# A nanobody against a Glaciecola YraN family protein

The starting design is a nanobody (VHH) modelled against a helix, a loop and a strand of a YraN family protein from an unclassified Glaciecola. All structures and outcomes here are model predictions, with no experiment behind them.

Target, possibly a single domain: MLSNQYLASNRGYTAEQKAKSYLEQHSLVFIEQNFKSKVSEIDLIMRDQEQLVFVEVKFRKNASHGSAAEQFTKSKRNKLEKAIYYYLLKNKLNAFHTSFRIDVVAIDAEKVNWIKNV

Starting binder: QVQLVETGGGLVQAGGSLRLSCVASGGTSGLQLMGWFRQAPGKERDFVAGIALINDRTYYQDSVKGRFTISRDNAKNTVYLQMNSLKPEDTAVYYCKAARVFATPGRPKLSVWGRGTLVTVSS

Predicted complex (target, then binder):
């Protein structure tokens, strides 16, 4: 039970670290990870110049073809949007004046698929 | 496309109250934020209050917190600004704004202003 929790947590941490490193190699600046709200969690928060980038990290075989659009359902997107508005409020940022987007980073073993502005 | 009409402005004594309304019509599907800005003579248009339409999360300029309340009636596509304890410094033209701030395929970003309603607070 502790080992199972440790293993699952370690795989999630590794995928997020790989995504973070990949995005940093592409000139994004890390801000925060695992930001929690009542309804969901934001995996990674990055900055691309002046734009905040909220990143959903997918690991395992979830990164199949077309899956970013099909598996990023309206329900999951709505929950993520609510978490984003909470993040902006908590950090005293006005959504009318803050440039931001949502990206997906899908990791299947060594392959990284970065889908911008989903 | 999207049109915004503000009503409820007028002349009021300091300490009084007003309620502004903003009715959105035409193409309102997919709007994500609505809010109020104000512009005093010779000043830039400043943010006052906003509401996220997905979860009713509210935002306020510090100078109006505790005095102003933003709310909405989803059935009427209407956003309200209840303004209490009004001060002469609140005198301005108040503008409604509606926005779609996340671009998605087939739904670009959108920002629309209303015509404005004048609020005058006399001492």
């Amino acid at each position: 039970m502790l080992s199972n929790q440790y293993l699952a947590s370690n795989r999630g941490y590794t995928a997020e670290q790989k995504a973070k490193s990949y995005l940093e190699q592409h000139s994004l600046v890390f801000i925060e990870q695992n930001f929690k709200s009542k309804v969901s969690e934001i995996d990674l928060i990055m900055r691309d110049q002046e734009q905040l980038v909220f990143v959903e990290v997918k690991f395992r075989k979830n990164a199949s073809h077309g899956s970013a659009a099909e598996q990023f359902t309206k329900s999951k997107r709505n929950k993520l949007e609510k978490a984003i508005y909470y993040y902006l409020l908590k950090n005293k940022l006005n959504a009318f004046h803050t440039s931001f987007r949502i990206d997906v980073v899908a990791i299947d073993a060594e392959k990284v698929n970065w889908i911008k502005n989903v | 496309q999207v049109q915004l009409v503000e009503t409820g402005g007028g002349l009021v004594q300091a300490g009084g109250s007003l309620r502004l309304s903003c009715v959105a019509s035409g193409g309102t599907s997919g709007l994500q934020l609505m809010g109020w800005f104000r512009q005093a003579p010779g000043k830039e248009r400043d943010f006052v209050a906003g509401i996220a339409l997905i979860n009713d999360r509210t935002y306020y300029q510090d100078s109006v917190k505790g005095r102003f309340t933003i709310s909405r009636d989803n059935a009427k596509n209407t956003v309200y600004l209840q303004m209490n304890s009004l001060k002469p410094e609140d005198t301005a033209v108040y503008y409604c704004k509606a926005a779609r701030v996340f671009a998605t395929p087939g739904r670009p970003k959108l920002s629309v202003w209303g015509r404005g309603t004048l609020v005058t607070v006399s001492s």

Numbering runs sequentially along each chain, without an antibody scheme. The binder's CDR2 lies along the target helix from N78 to L89, CDR3 reaches target F100 and I102, and framework F37 and F47 meet the loop around target F96. Each step alters the incumbent, the best design so far, and is compared with it.

## The F96 loop and neighbouring helix

Step 1 is G50Y in CDR2, where the glycine only grazes target F96. Predicted affinity increases greatly, and this variant becomes the incumbent. The tyrosine lies against target N94, A95 and F96 and hydrogen-bonds to the A95 backbone, while binder Y59 gains contact with target K92 and N94. The ring probably fills space that glycine leaves empty.

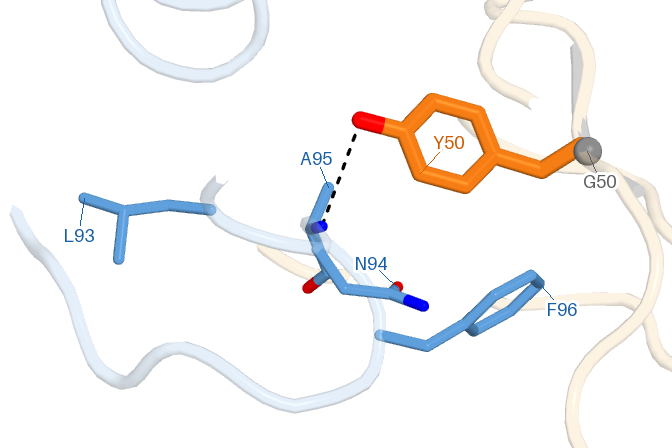
G50Y beside target L93, N94, A95 and F96, with the old side chain gray, the new one orange and target residues blue. Only one of the repeated predictions is pictured each time, with dashes for its possible hydrogen bonds; the description keeps to bonds found in a majority of the models.

Step 2, Q32L, replaces a CDR1 glutamine that brushes target E81 and Y85. Predicted binding is much weaker, and the model finds no reliable placement for the binder. A polar side chain may suit this spot near a glutamate, though there are no new contacts to test that idea.

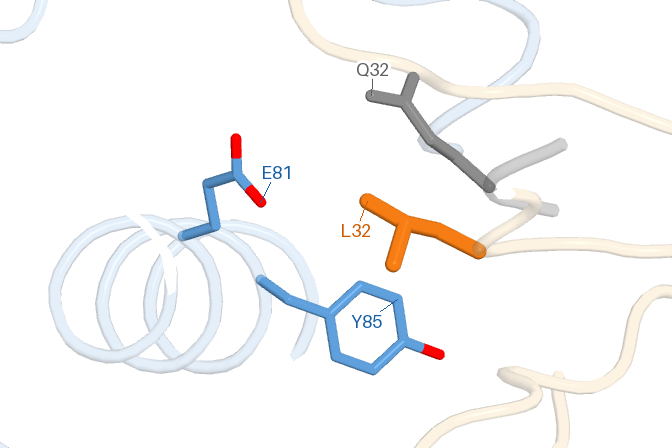
Q32L with target E81 and Y85.

Step 3 makes A99D in CDR3, where the alanine rests on target F96. Predicted binding falls sharply, and the binding mode becomes uncertain. Burying a carboxylate against a phenyl ring would plausibly be costly.

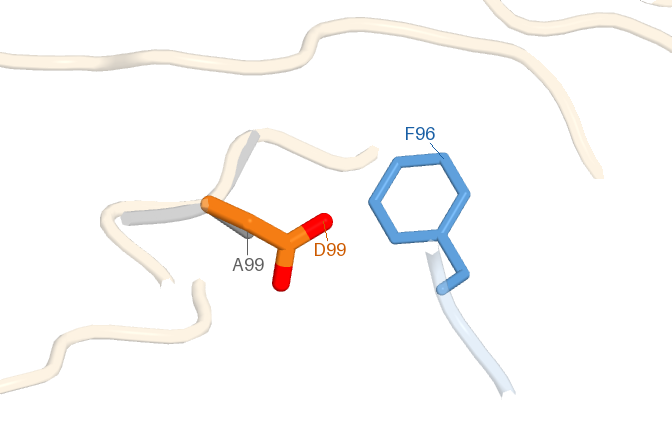
A99D near target F96, with the variant laid onto the earlier design's pose.

Step 4, Y50V, replaces the tyrosine that touches target N94, A95 and F96 and bonds to the A95 backbone. Predicted affinity decreases steeply, with no trustworthy model of the complex. Valine presumably lacks the reach to cover this loop.

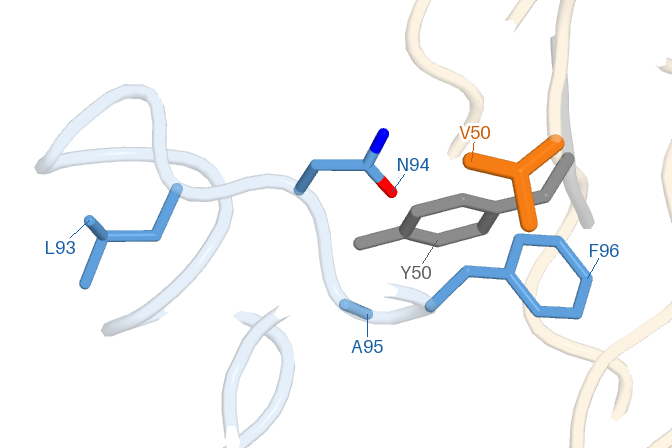
Y50V with target L93, N94, A95 and F96.

## CDR2 along the helix and loop

Step 5 is Y59L, at a tyrosine that contacts target L89, K92 and N94 and hydrogen-bonds to the K92 backbone. Predicted binding is essentially unchanged, so the incumbent stays. Leucine keeps only N94, and binder R57 loses target L89. The tyrosine's ring and hydrogen bond appear dispensable.

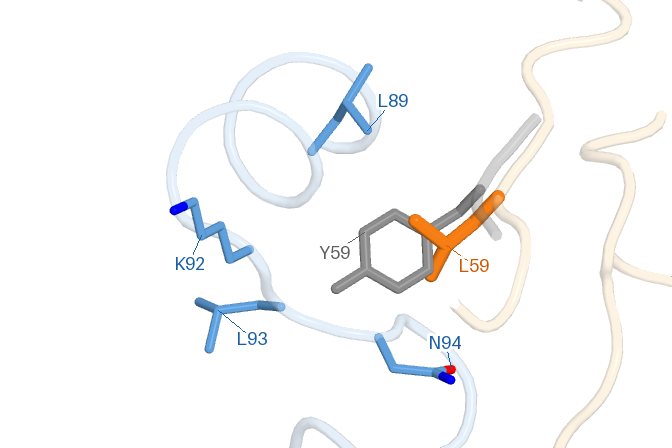
Y59L with target L89, K92, L93 and N94.

In step 6, N55Y enlarges a CDR2 residue lying against target K82. Predicted binding is reduced. The tyrosine still meets K82 and binder F37 gains target H97, but binder I54 and R57 lose target Y85. The added bulk may ease CDR2 away from the helix.

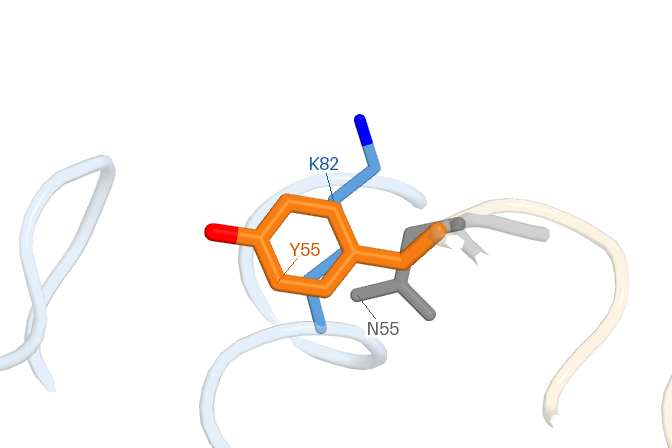
N55Y with target K82.

Step 7 pairs Q32N with Y59M. The glutamine skims target E81 and Y85, while the tyrosine touches L89, K92 and N94 and bonds to the K92 backbone. Predicted binding is improved, and both substitutions enter the incumbent. The backbone of N32 hydrogen-bonds to target Y85, and M59 lies against L89, L93 and N94, although binder L33 loses Y85. Flexible methionine may suit the two leucines, but neither substitution can be credited alone.

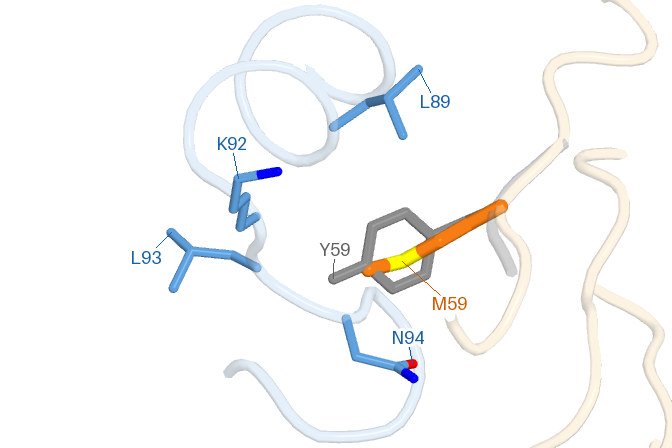
Y59M with target L89, K92, L93 and N94.

Step 8, A52F, changes a CDR2 alanine that sits against target Y85. The variant has far weaker predicted binding. Phenylalanine touches Y85 and A95, and binder Y50 recovers an A95 backbone hydrogen bond absent from the incumbent. However, the bond from binder N32 to Y85 disappears, and binder F47 loses target N94. The space is probably too tight for a ring.

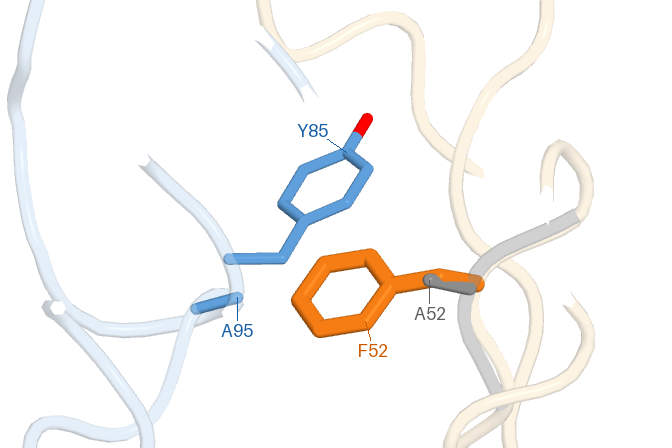
A52F with target Y85 and A95.

## Binder positions 50 and 57

Step 9 tries Y50V on the present incumbent, whose tyrosine covers target N94, A95 and F96. Predicted affinity again decreases greatly. Valine reaches only F96. Binder L33 regains target Y85, but binder F102 loses it, as does the N32 hydrogen bond, suggesting a shift that extends beyond the loop.

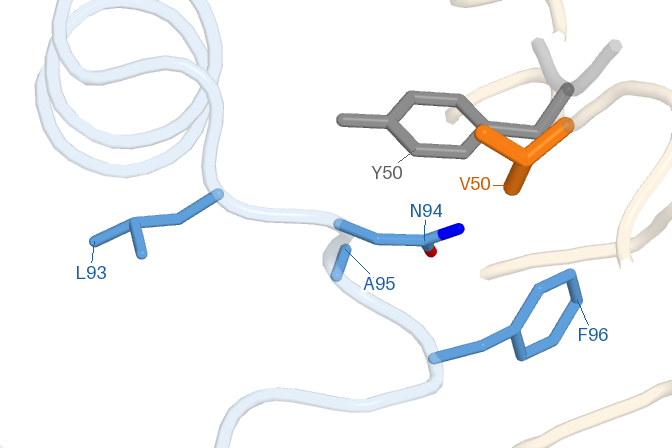
Y50V beside target L93, N94, A95 and F96.

Step 10, Y50A, trims the same loop-covering tyrosine to a methyl group. Predicted binding is weaker. Alanine retains only target F96, and binder M59 loses target L89 and N94, so the ring may also help seat the methionine.

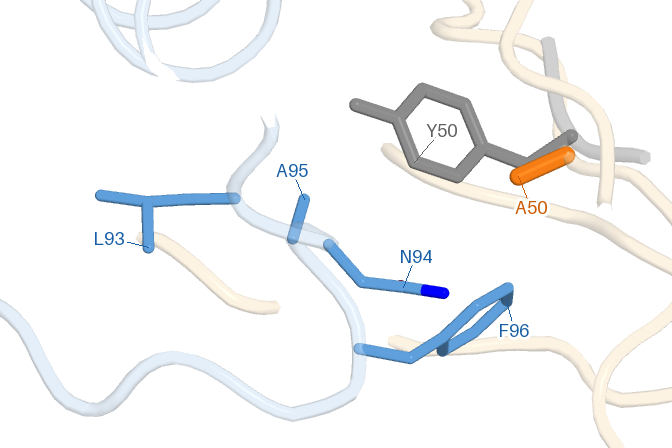
Y50A with target L93, N94, A95 and F96.

Step 11 reverses a CDR2 charge with R57D, where the arginine lies along target Y86 and L89. Predicted binding holds about level, and the incumbent stays. Aspartate makes only glancing contact with target Y85, which suggests that the arginine's charge and contacts bring little net benefit.

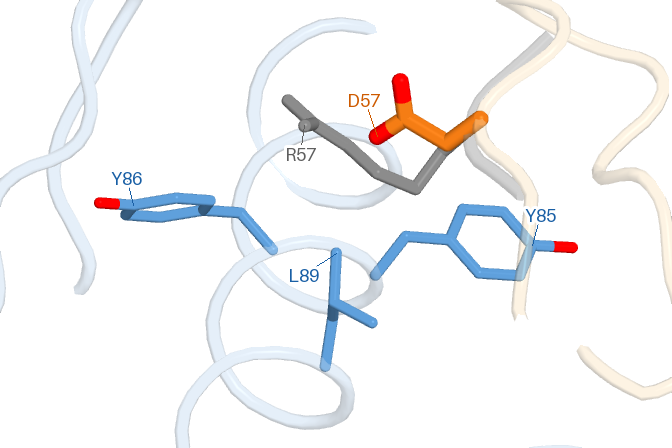
R57D with target Y85, Y86 and L89.

Step 12, Y50G, restores the starting glycine in place of the ring against target N94, A95 and F96. Predicted affinity decreases. Glycine scarcely reaches F96, and binder M59 loses target L89. Every smaller residue tried here seems to leave the loop underfilled, though the contacts do not explain why valine fares worst.

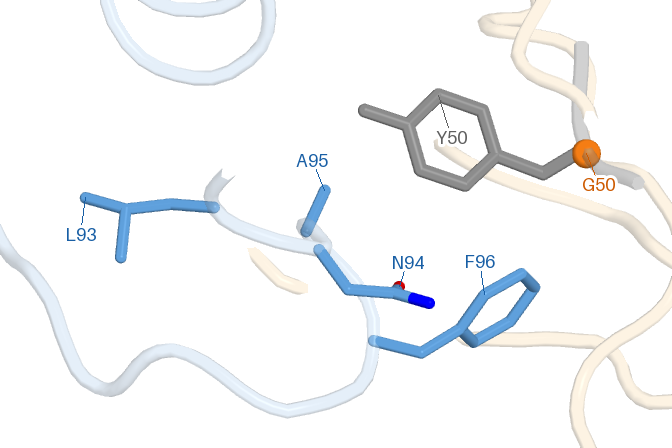
Y50G with target L93, N94, A95 and F96.

Step 13 is R57V, again replacing the arginine alongside target Y86 and L89. Predicted binding is stronger, making this the incumbent. Valine nestles against target Y85 and Y86, and binder Y50 regains its hydrogen bond to the A95 backbone. A compact nonpolar group likely suits these rings better than either charged residue.

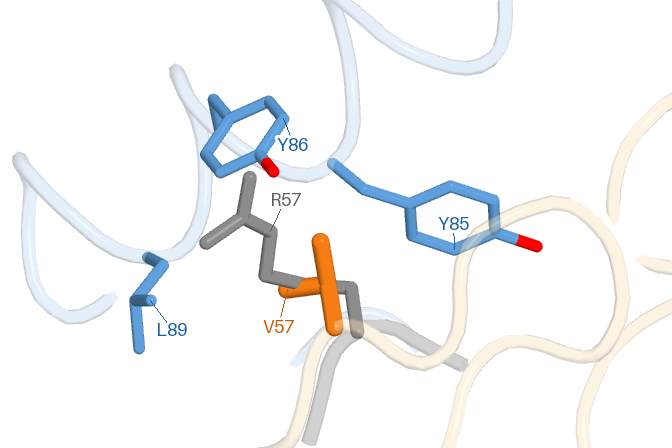
R57V with target Y85, Y86 and L89.

## CDR3 and the F100 strand

Step 14 combines G35S, at a CDR1 glycine just within reach of target F96, with F102L, at a CDR3 ring contacting target E81, I84, Y85, F100 and I102. Predicted binding is greatly reduced. Serine makes no persistent target contact, and leucine keeps E81, F100 and I102 while trading I84 and Y85 for R101. Binder N32 loses its Y85 bond, and binder F37 loses target H97. Crowding at 35 or poorer fit at 102 could be responsible, and the pair cannot be separated.

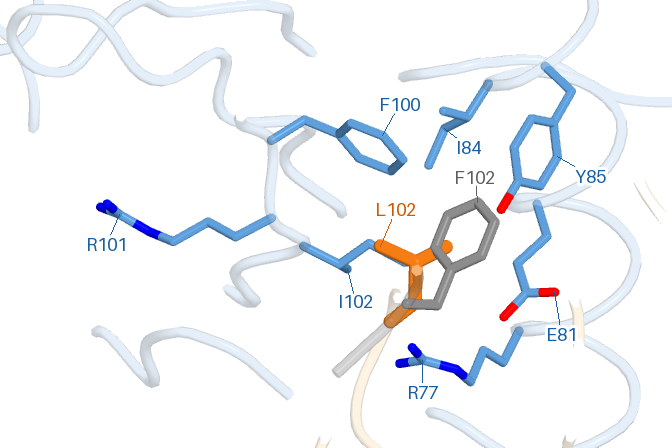
F102L with target R77, E81, I84, Y85, F100, R101 and I102.

Step 15, K109R, replaces a CDR3 lysine that hydrogen-bonds to the backbone of target F100. Predicted affinity hardly moves, and the lysine stays. Arginine finds no lasting target contact, while binder V57 gains target L89. The lysine's bond seems to matter little.

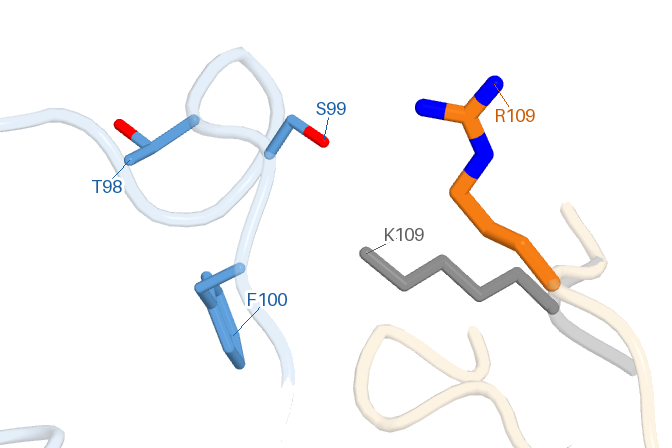
K109R with target T98, S99 and F100.

Step 16 joins A99G and F102Q. The alanine rests on target F96, and the phenylalanine sits among target E81, I84, Y85, F100 and I102. Predicted binding is about unchanged, so neither is kept. Glycine only grazes F96, while glutamine hydrogen-bonds to target R77 and N117 and touches R101. The backbone of binder A103 also bonds to N117, binder I54 gains target E81 and binder V57 gains L89, but the N32 bond to Y85 goes. New polar contacts may offset the lost nonpolar ones.

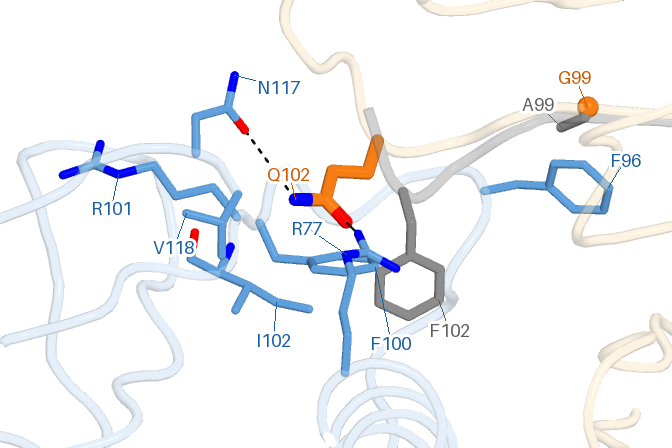
F102Q and A99G with target R77, F96, F100, R101, I102, N117 and V118.

## What this target wants

The best design is the step 13 incumbent, carrying Q32N, G50Y, R57V and Y59M. Its interface is modelled with confidence, and its predicted binding is far stronger than that of the starting design.

Final binder: QVQLVETGGGLVQAGGSLRLSCVASGGTSGLNLMGWFRQAPGKERDFVAYIALINDVTMYQDSVKGRFTISRDNAKNTVYLQMNSLKPEDTAVYYCKAARVFATPGRPKLSVWGRGTLVTVSS

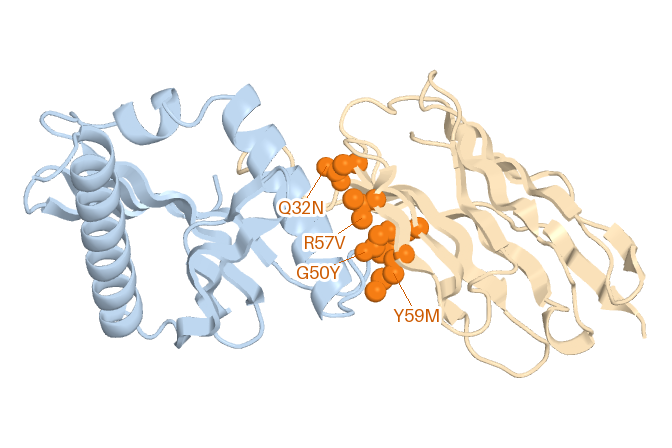
The whole final complex, with the target pale blue, the binder pale orange and side chains that differ from the start as orange spheres.

The predictions favor a largely nonpolar surface built around target Y85 and F96. The clearest preference is tyrosine at binder position 50, covering target N94 to F96, with binder L33, F37, K97 and A99 also meeting F96. Along the helix, they favor small A52 against target Y85 and compact, nonpolar V57 against Y85 and Y86. Polar N32 and flexible M59 are favored as a pair. Binder F102 bridges helix and strand, although glutamine offers a comparable polar alternative when paired with G99.

The predictions argue against shrinking binder position 50, placing a large ring at 52 or 55, and introducing leucine at 32, aspartate at 99, or G35S together with F102L. Across these steps, filling available space without crowding appears to matter more than any single hydrogen bond.